Recognition of a PD(D/E)XK endonuclease domain by a minibinder

A methionine stands out from one helix of the target, a PD(D/E)XK endonuclease domain-containing protein, with small alanines beside it and polar loops nearby. An 83-residue helical minibinder is modelled against this site. All structures and binding effects described here are inferred by computation, and none has been observed.

Target sequence: MAHETAKVGAVSEQLAVAILMANGWDVNIPVAVEAYDLIAEDPEDKRLKRIQVKTVKVRKDAGNKGQLVIKGVKSSGKVYTEDEAHYLAGLYGTYLFLVPNTGQTEYAAKDATQACKKWRTLTLDKRN

Starting binder: MKELLRRMISEFERLKREGVSKEEALDAFRSFLREAVSAYESGDGISSEEFRLLVQYLIEQLKEFRGKKSNFPEFEVEEYLNQ

Modelled complex:
């Protein structure tokens, strides 16, 4: 329990893969280290997408309390360029928000409802 | 965790034996994944390493069901269950 924070990134990636697969994506994790976490075939257009998995942050400051934020930067502080990733996949519970990467340092929605409207959202709920 | 994993193994072996549709396999996958997430988020009795094993198992089962090559770590699962 006490060491789960150190492993959150790896757990987030695994869960994101599982959510993608639950939604019909064909996921391959790159063998070599790349600028993105995974490559997956999108069932809507059958094209391969480069996806960087991120954990959604929730702001706590008074002016933006509750805002959902997905960081678009690497550990170095540099942005993921459009050539390095098609999507930033923000994990929020069992929701995965697919944010088109436009080279920004962060992407935000005022709450989960707005996030679901703004971004293609993959869930574990059964769909007809 | 061990009980959840045993249920997963039993159900996916049944689904493969019965030759069920990809949609039925997906339904089982979703259901078990939600259970695993709930157990992990509750903090009751599963570590991040156990959660990774559960999720990895589910991923590999769905790959096998879709006819793709599987890297299922049967040895690690058996070792864990026999602890």
């Amino acid at each position: 329990m006490a060491h789960e924070t150190a492993k959150v990134g790896a757990v987030s990636e695994q869960l994101a893969v599982a959510i993608l697969m639950a939604n019909g994506w064909d996921v391959n994790i790159p063998v070599a280290v790349e600028a993105y976490d995974l490559i997956a075939e999108d069932p809507e257009d059958k094209r391969l997408k480069r996806i960087q998995v991120k954990t959604v942050k929730v702001r706590k400051d008074a002016g933006n309390k509750g805002q959902l934020v997905i960081k678009g930067v690497k550990s170095s502080g540099k942005v993921y360029t459009e050539d390095e990733a098609h999507y930033l996949a923000g994990l929020y519970g069992t929701y995965l928000f697919l944010v088109p990467n436009t080279g920004q340092t962060e992407y935000a929605a005022k709450d989960a409802t707005q996030a679901c409207k703004k971004w293609r959202t993959l869930t574990l709920d059964k769909r007809n | 965790m061990k009980e959840l994993l045993r249920r997963m193994i039993s159900e996916f072996e049944r689904l493969k034996r019965e030759g069920v549709s990809k949609e039925e396999a997906l339904d089982a996958f979703r259901s078990f994944l939600r259970e695993a997430v709930s157990a992990y988020e509750s903090g009751d009795g599963i570590s991040s390493e156990e959660f990774r094993l559960l999720v990895q198992y589910l991923i590999e089962q769905l790959k096998e069901f879709r006819g793709k090559k599987s890297n299922f770590p049967e040895f690690e699962v058996e070792e864990y269950l026999n602890q």

The binder meets the target mainly through helices 2 and 3. Edited residues always belong to the binder. Each candidate is built on the running best and compared with it, and its edits carry forward only if it takes that place.

The first candidate is F29→H + F51→M. F29, in helix 2, rests on target A18 and A22, and F51, in helix 3, on target V11. The pair is predicted to be damaging. No reliable bound arrangement emerges, so the loss of nonpolar packing is only a possible explanation.

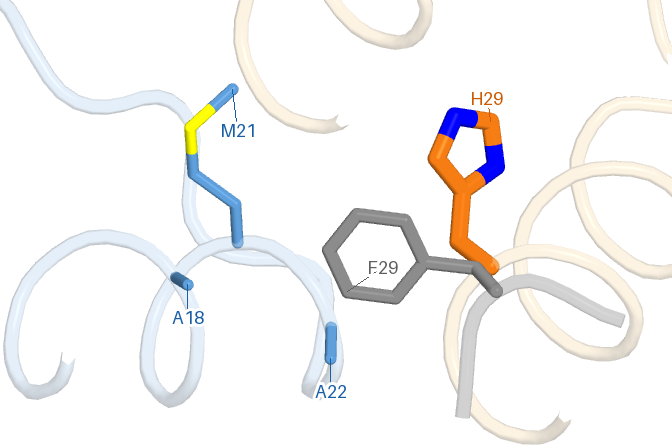
F29→H near target A18, M21 and A22, with the old side chain gray, the new one orange and target residues blue. Only one of the repeated predictions is pictured each time, with dashes for its possible hydrogen bonds; some don't hold up in repeat predictions, and the text doesn't count them.

S48→D + R52→L alters helix 3, where S48 touches target K7 and R52 lies against V11 and Q14. Predicted binding is stronger, and this becomes the running best. D48 now meets target V11, while L52 covers A10, V11 and Q14. Leucine plausibly suits this largely nonpolar patch better than charged arginine, though neither edit is tested alone.

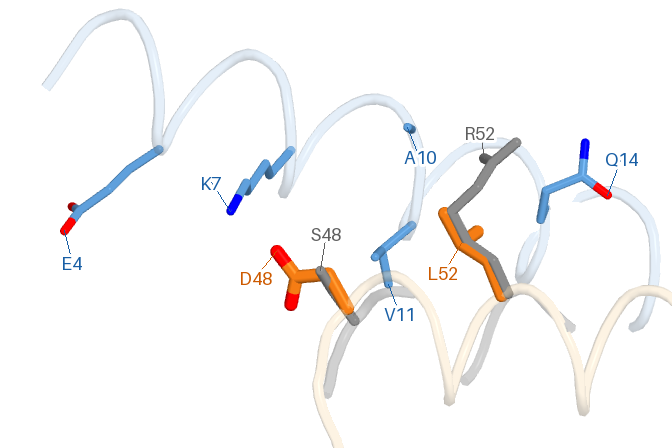
S48→D + R52→L beside target K7, A10, V11 and Q14.

F29→V + L62→W replaces the ring over target A18 and A22 and a helix 3 leucine touching target M21. The candidate is expected to hurt greatly. W62 still meets M21, but V29 makes no lasting contact, and binder R66 loses its hydrogen bonds to the target backbone at M21 and W25. Valine may be too short, and tryptophan may disturb its neighbors.

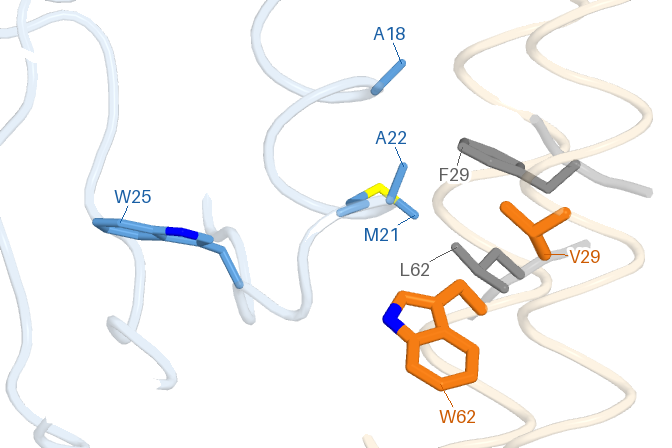
F29→V + L62→W with target A18, M21, A22 and W25.

In F29→L + R66→K, the same ring changes along with the helix 3 arginine that bonds to the backbone of target M21 and W25. Predicted binding is weaker. L29 has no stable contact, and K66 only grazes target W25 and D26. Both edits preserve chemical class, suggesting that shape or hydrogen-bond geometry matters here.

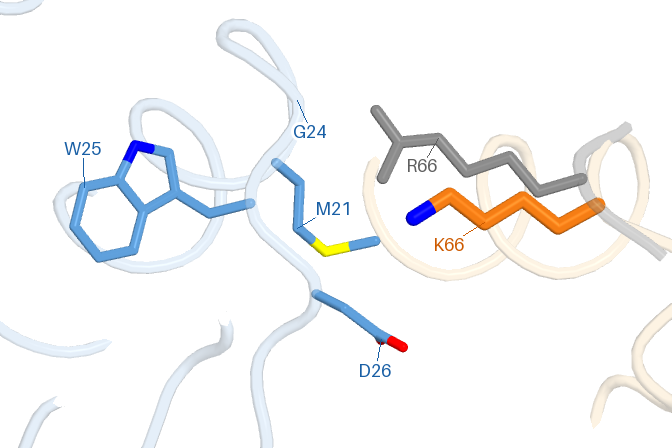
R66→K near target M21, G24, W25 and D26.

V55→L + Q56→R changes adjacent helix 3 residues that both touch target Q14. The combination is predicted to be advantageous and becomes the running best. L55 reaches target L15 as well as Q14, while R56 has no persistent partner. Added nonpolar contact could contribute, but the two effects are not separated.

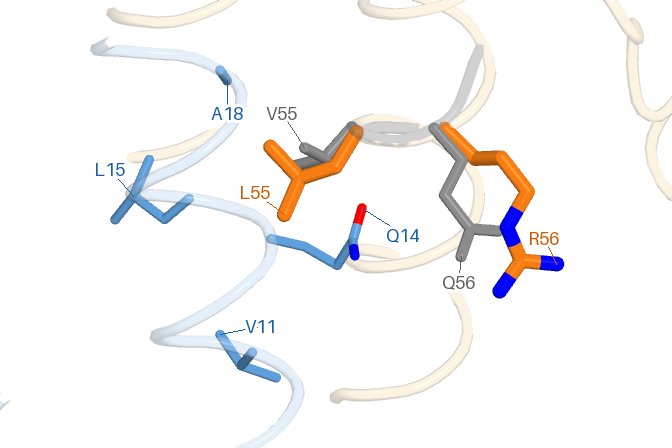
V55→L + Q56→R beside target V11, Q14, L15 and A18.

F51→M + L55→W + R66→L involves the ring on target V11, the leucine on Q14 and L15, and the arginine bonded to M21 and W25. It is predicted to be severely damaging. The binder cannot be placed with confidence, leaving crowding by tryptophan and lost hydrogen bonds as conjectures.

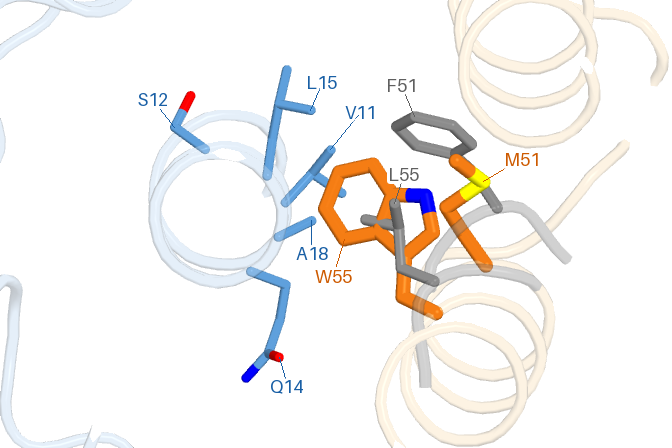
F51→M + L55→W with target V11, Q14, L15 and A18.

R34→A + L55→Q + R66→A revisits that leucine and arginine, adding a helix 2 residue that leans on target L124. Predicted binding is much weaker. A34 scarcely reaches L124 and A66 loses contact, although Q55 hydrogen-bonds to target Q14 and the backbone of V11. The new polar contacts apparently cannot repay what is removed.

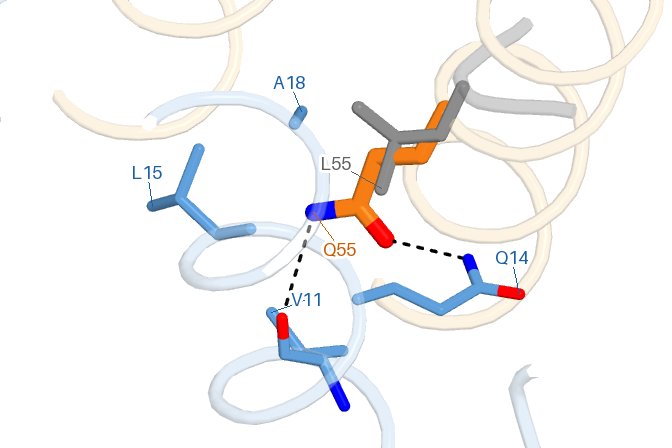
L55→Q among target V11, Q14, L15 and A18.

L33→I + I59→L exchanges isomers. L33, in helix 2, touches target A18 and L124, and I59, in helix 3, covers target V17, A18 and M21. The exchange is expected to hurt. L59 keeps those partners, but I33 loses A18, so the position of a side-chain branch may govern the fit.

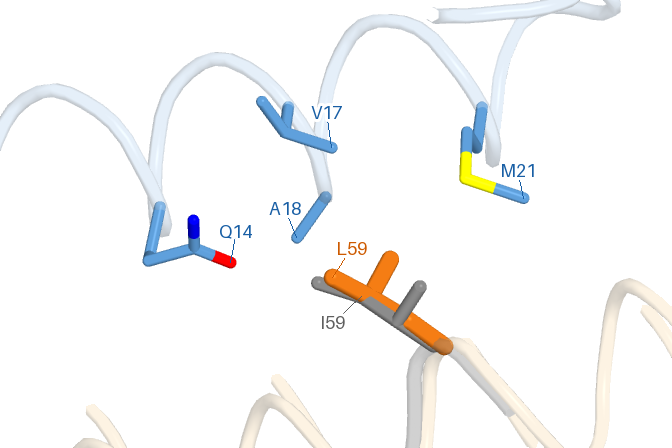
I59→L against target Q14, V17, A18 and M21.

E49→Q + L55→A changes a helix 3 glutamate currently without a stable partner and the leucine on target Q14 and L15. The edits are predicted to be tolerated, leaving the running best in place. A55 only brushes Q14, and binder R30 gains a hydrogen bond to the backbone of target L124. Leucine's packing at position 55 therefore seems dispensable.

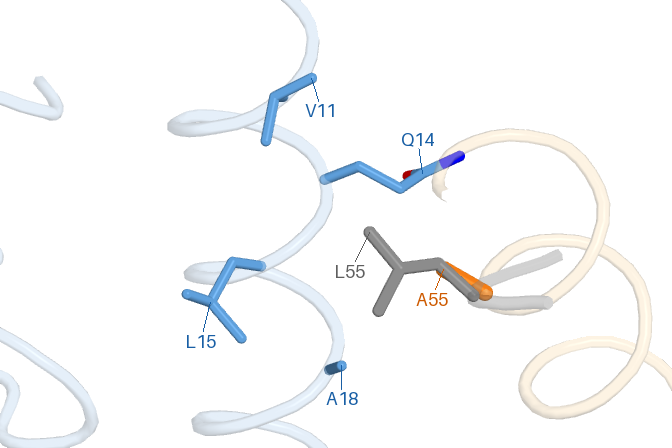
L55→A facing target V11, Q14, L15 and A18.

V37→S + E41→D shortens or reshapes two helix 2 residues: V37 sits against target L15 and T94, and E41 skims G93. Predicted binding is essentially unchanged. S37 lightly touches target L15, T94 and L124, and D41 falls out of contact, suggesting that this edge contributes little.

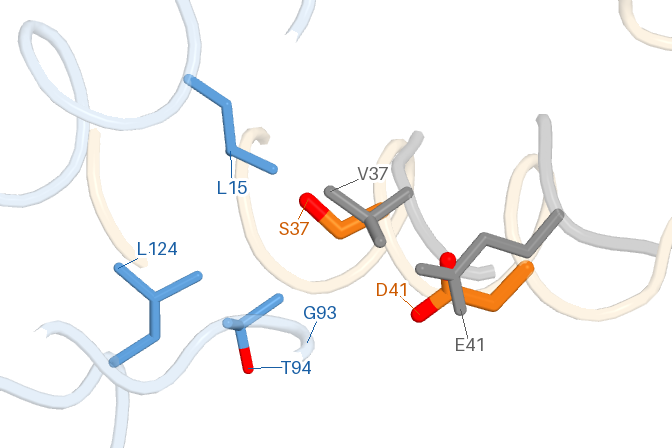
V37→S + E41→D near target L15, G93, T94 and L124.

R30→W + R66→H replaces two arginines. R30, in helix 2, bonds to the backbone of target A22 and touches L124, while R66 bonds to target M21 and W25. The pair is expected neither to help nor to hurt. H66 disengages, but W30 spreads over target A22, L124, D125 and K126 and bonds to the L124 backbone. That broader contact may offset losses at position 66 and around target V11.

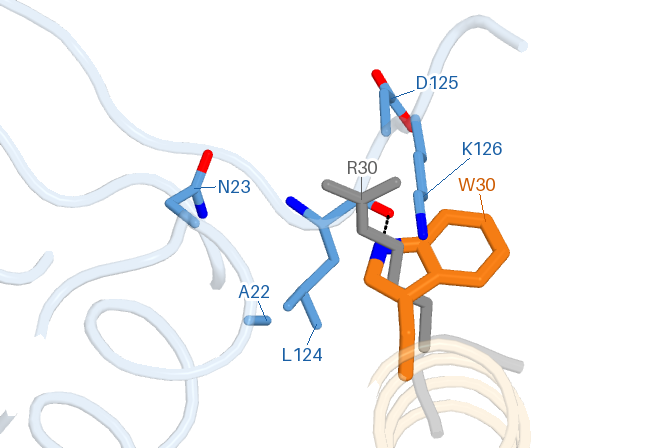
R30→W with target A22, L124, D125 and K126.

L55→V + E78→R trims the leucine on target Q14 and L15 and reverses a helix 4 charge that has no regular partner. This is predicted to be tolerated, without gain. V55 keeps only Q14 and R78 stays unengaged, again implying that reaching L15 from here matters little.

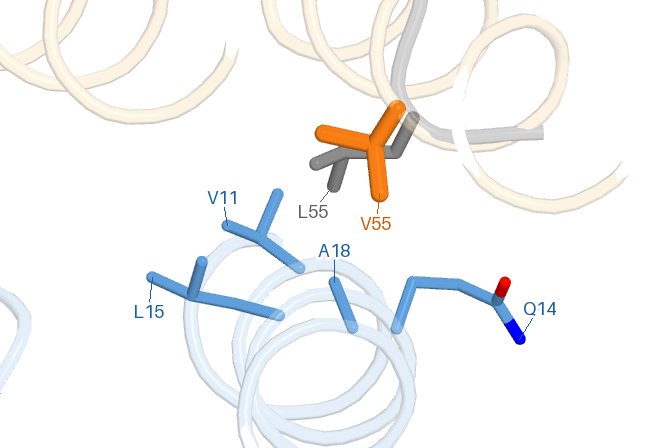
L55→V beside target V11, Q14, L15 and A18.

L26→V + R30→A shrinks a helix 2 leucine touching target A22 and the arginine that meets A22 and L124. Predicted binding stays about level. V26 still touches A22 and A30 still touches L124, so the arginine's lost backbone hydrogen bond appears inessential.

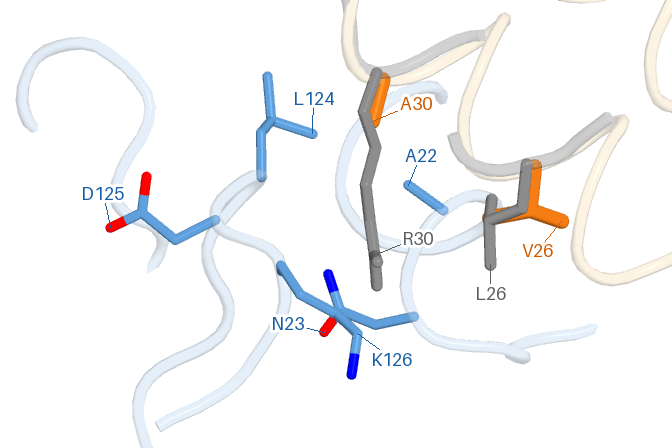
L26→V + R30→A near target A22, N23 and L124.

E49→D + K68→R alters the unpartnered glutamate and a loop lysine that forms a salt bridge with target D26. Little change in binding is expected. R68 preserves the bridge and D49 adds one to target K7, while binder R30 comes close to the like-charged target R127. Exposed ion pairs often yield little, and repulsion may cancel any benefit.

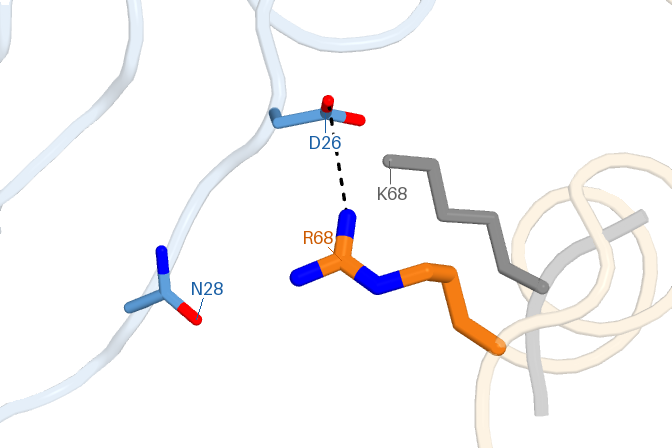
K68→R beside target D26 and N28.

In D27→E + E60→S, the helix 2 aspartate just reaches target K126, and the helix 3 glutamate has no lasting contact. The candidate is predicted to be neutral. Neither new residue engages the target, and the contacts of binder R34 with target L124 and binder D48 with target V11 lapse, apparently at little cost.

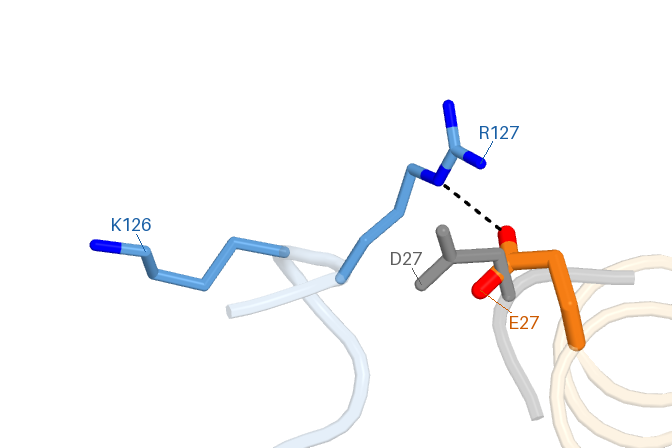
D27→E near target K126 and R127.

F29→M + R34→L + I59→L changes the ring on target A18 and A22, the arginine on L124, and the isoleucine on V17, A18 and M21. Predicted binding is far weaker. L34 retains L124, but M29 loses contact, L59 leaves target M21, and binder R66 no longer bonds to target W25. Poorer packing along the target helix is a likely cause.

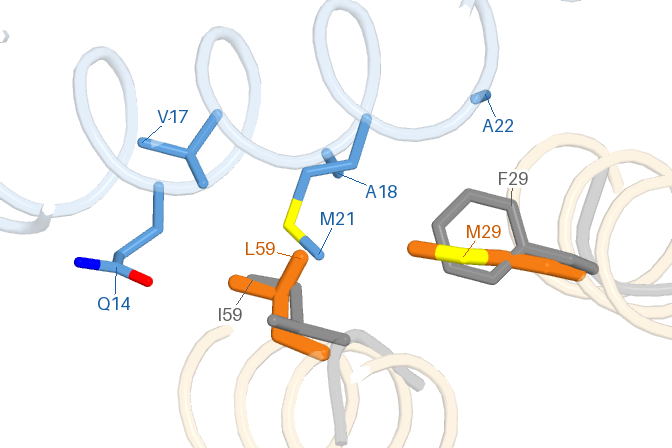
F29→M + I59→L with target V17, A18, M21 and A22.

D27→R + L55→V + K63→F replaces the aspartate near target K126, the leucine on Q14 and L15, and a helix 3 lysine grazing M21. The set is predicted to be damaging. R27 has no stable partner, V55 keeps Q14, and F63 lies on M21, while binder R66 trades its bond to target W25 for a salt bridge with D26. Since V55 is tolerated in an earlier candidate, suspicion falls on the bulk of F63 or the positive charge near target K126.

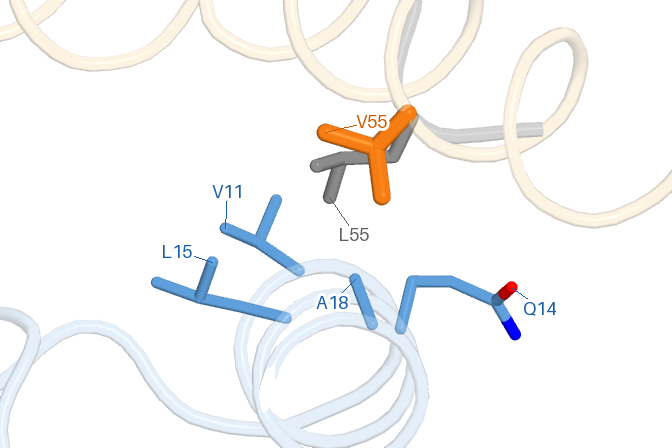
L55→V facing target V11, Q14, L15 and A18.

K63→Q + E76→P + N82→A changes the lysine grazing target M21, plus a loop residue and a helix 4 residue that lack steady contacts. It is expected to help and becomes the running best. Q63 rests on M21 and hydrogen-bonds to the backbone of target V27, while P76 and A82 remain off the interface. Glutamine's neutral amide offers a plausible explanation, though the other edits may act through the binder's fold.

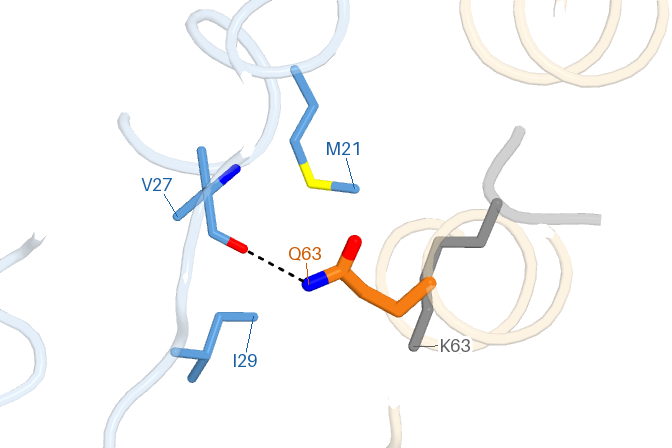
K63→Q beside target M21, V27 and I29.

This candidate is the overall best, carrying S48→D + R52→L + V55→L + Q56→R + K63→Q + E76→P + N82→A. Its predicted binding is much stronger than that of the starting binder, and its interface is modelled with confidence.

Final binder: MKELLRRMISEFERLKREGVSKEEALDAFRSFLREAVSAYESGDGISDEEFLLLLRYLIEQLQEFRGKKSNFPEFPVEEYLAQ

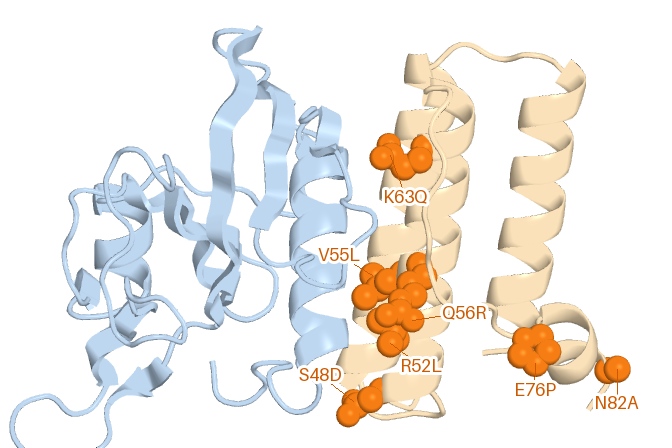
The final complex, with the target pale blue, the binder pale orange and side chains that differ from the start as orange spheres.

The predictions favor a closely fitted nonpolar face along the target helix from A10 to A22. On the binder, that means phenylalanine at 29 over target A18, M21 and A22, flanked by L33 and I59, with F51 and L52 around target V11. Beyond the helix, they favor polar side chains that reach the target backbone, Q63 to V27 and R66 to W25, and a positive residue at 68 beside target D26. These assignments are inferences from grouped edits.

Binder positions 26, 30, 37 and 49 appear permissive, and 55 accepts alanine, valine or leucine, whereas tryptophan and glutamine there occur only in candidates with much weaker predicted binding. The predictions discourage replacing F29, changing the branching at 33 and 59 together, and removing R66 without compensating contact elsewhere.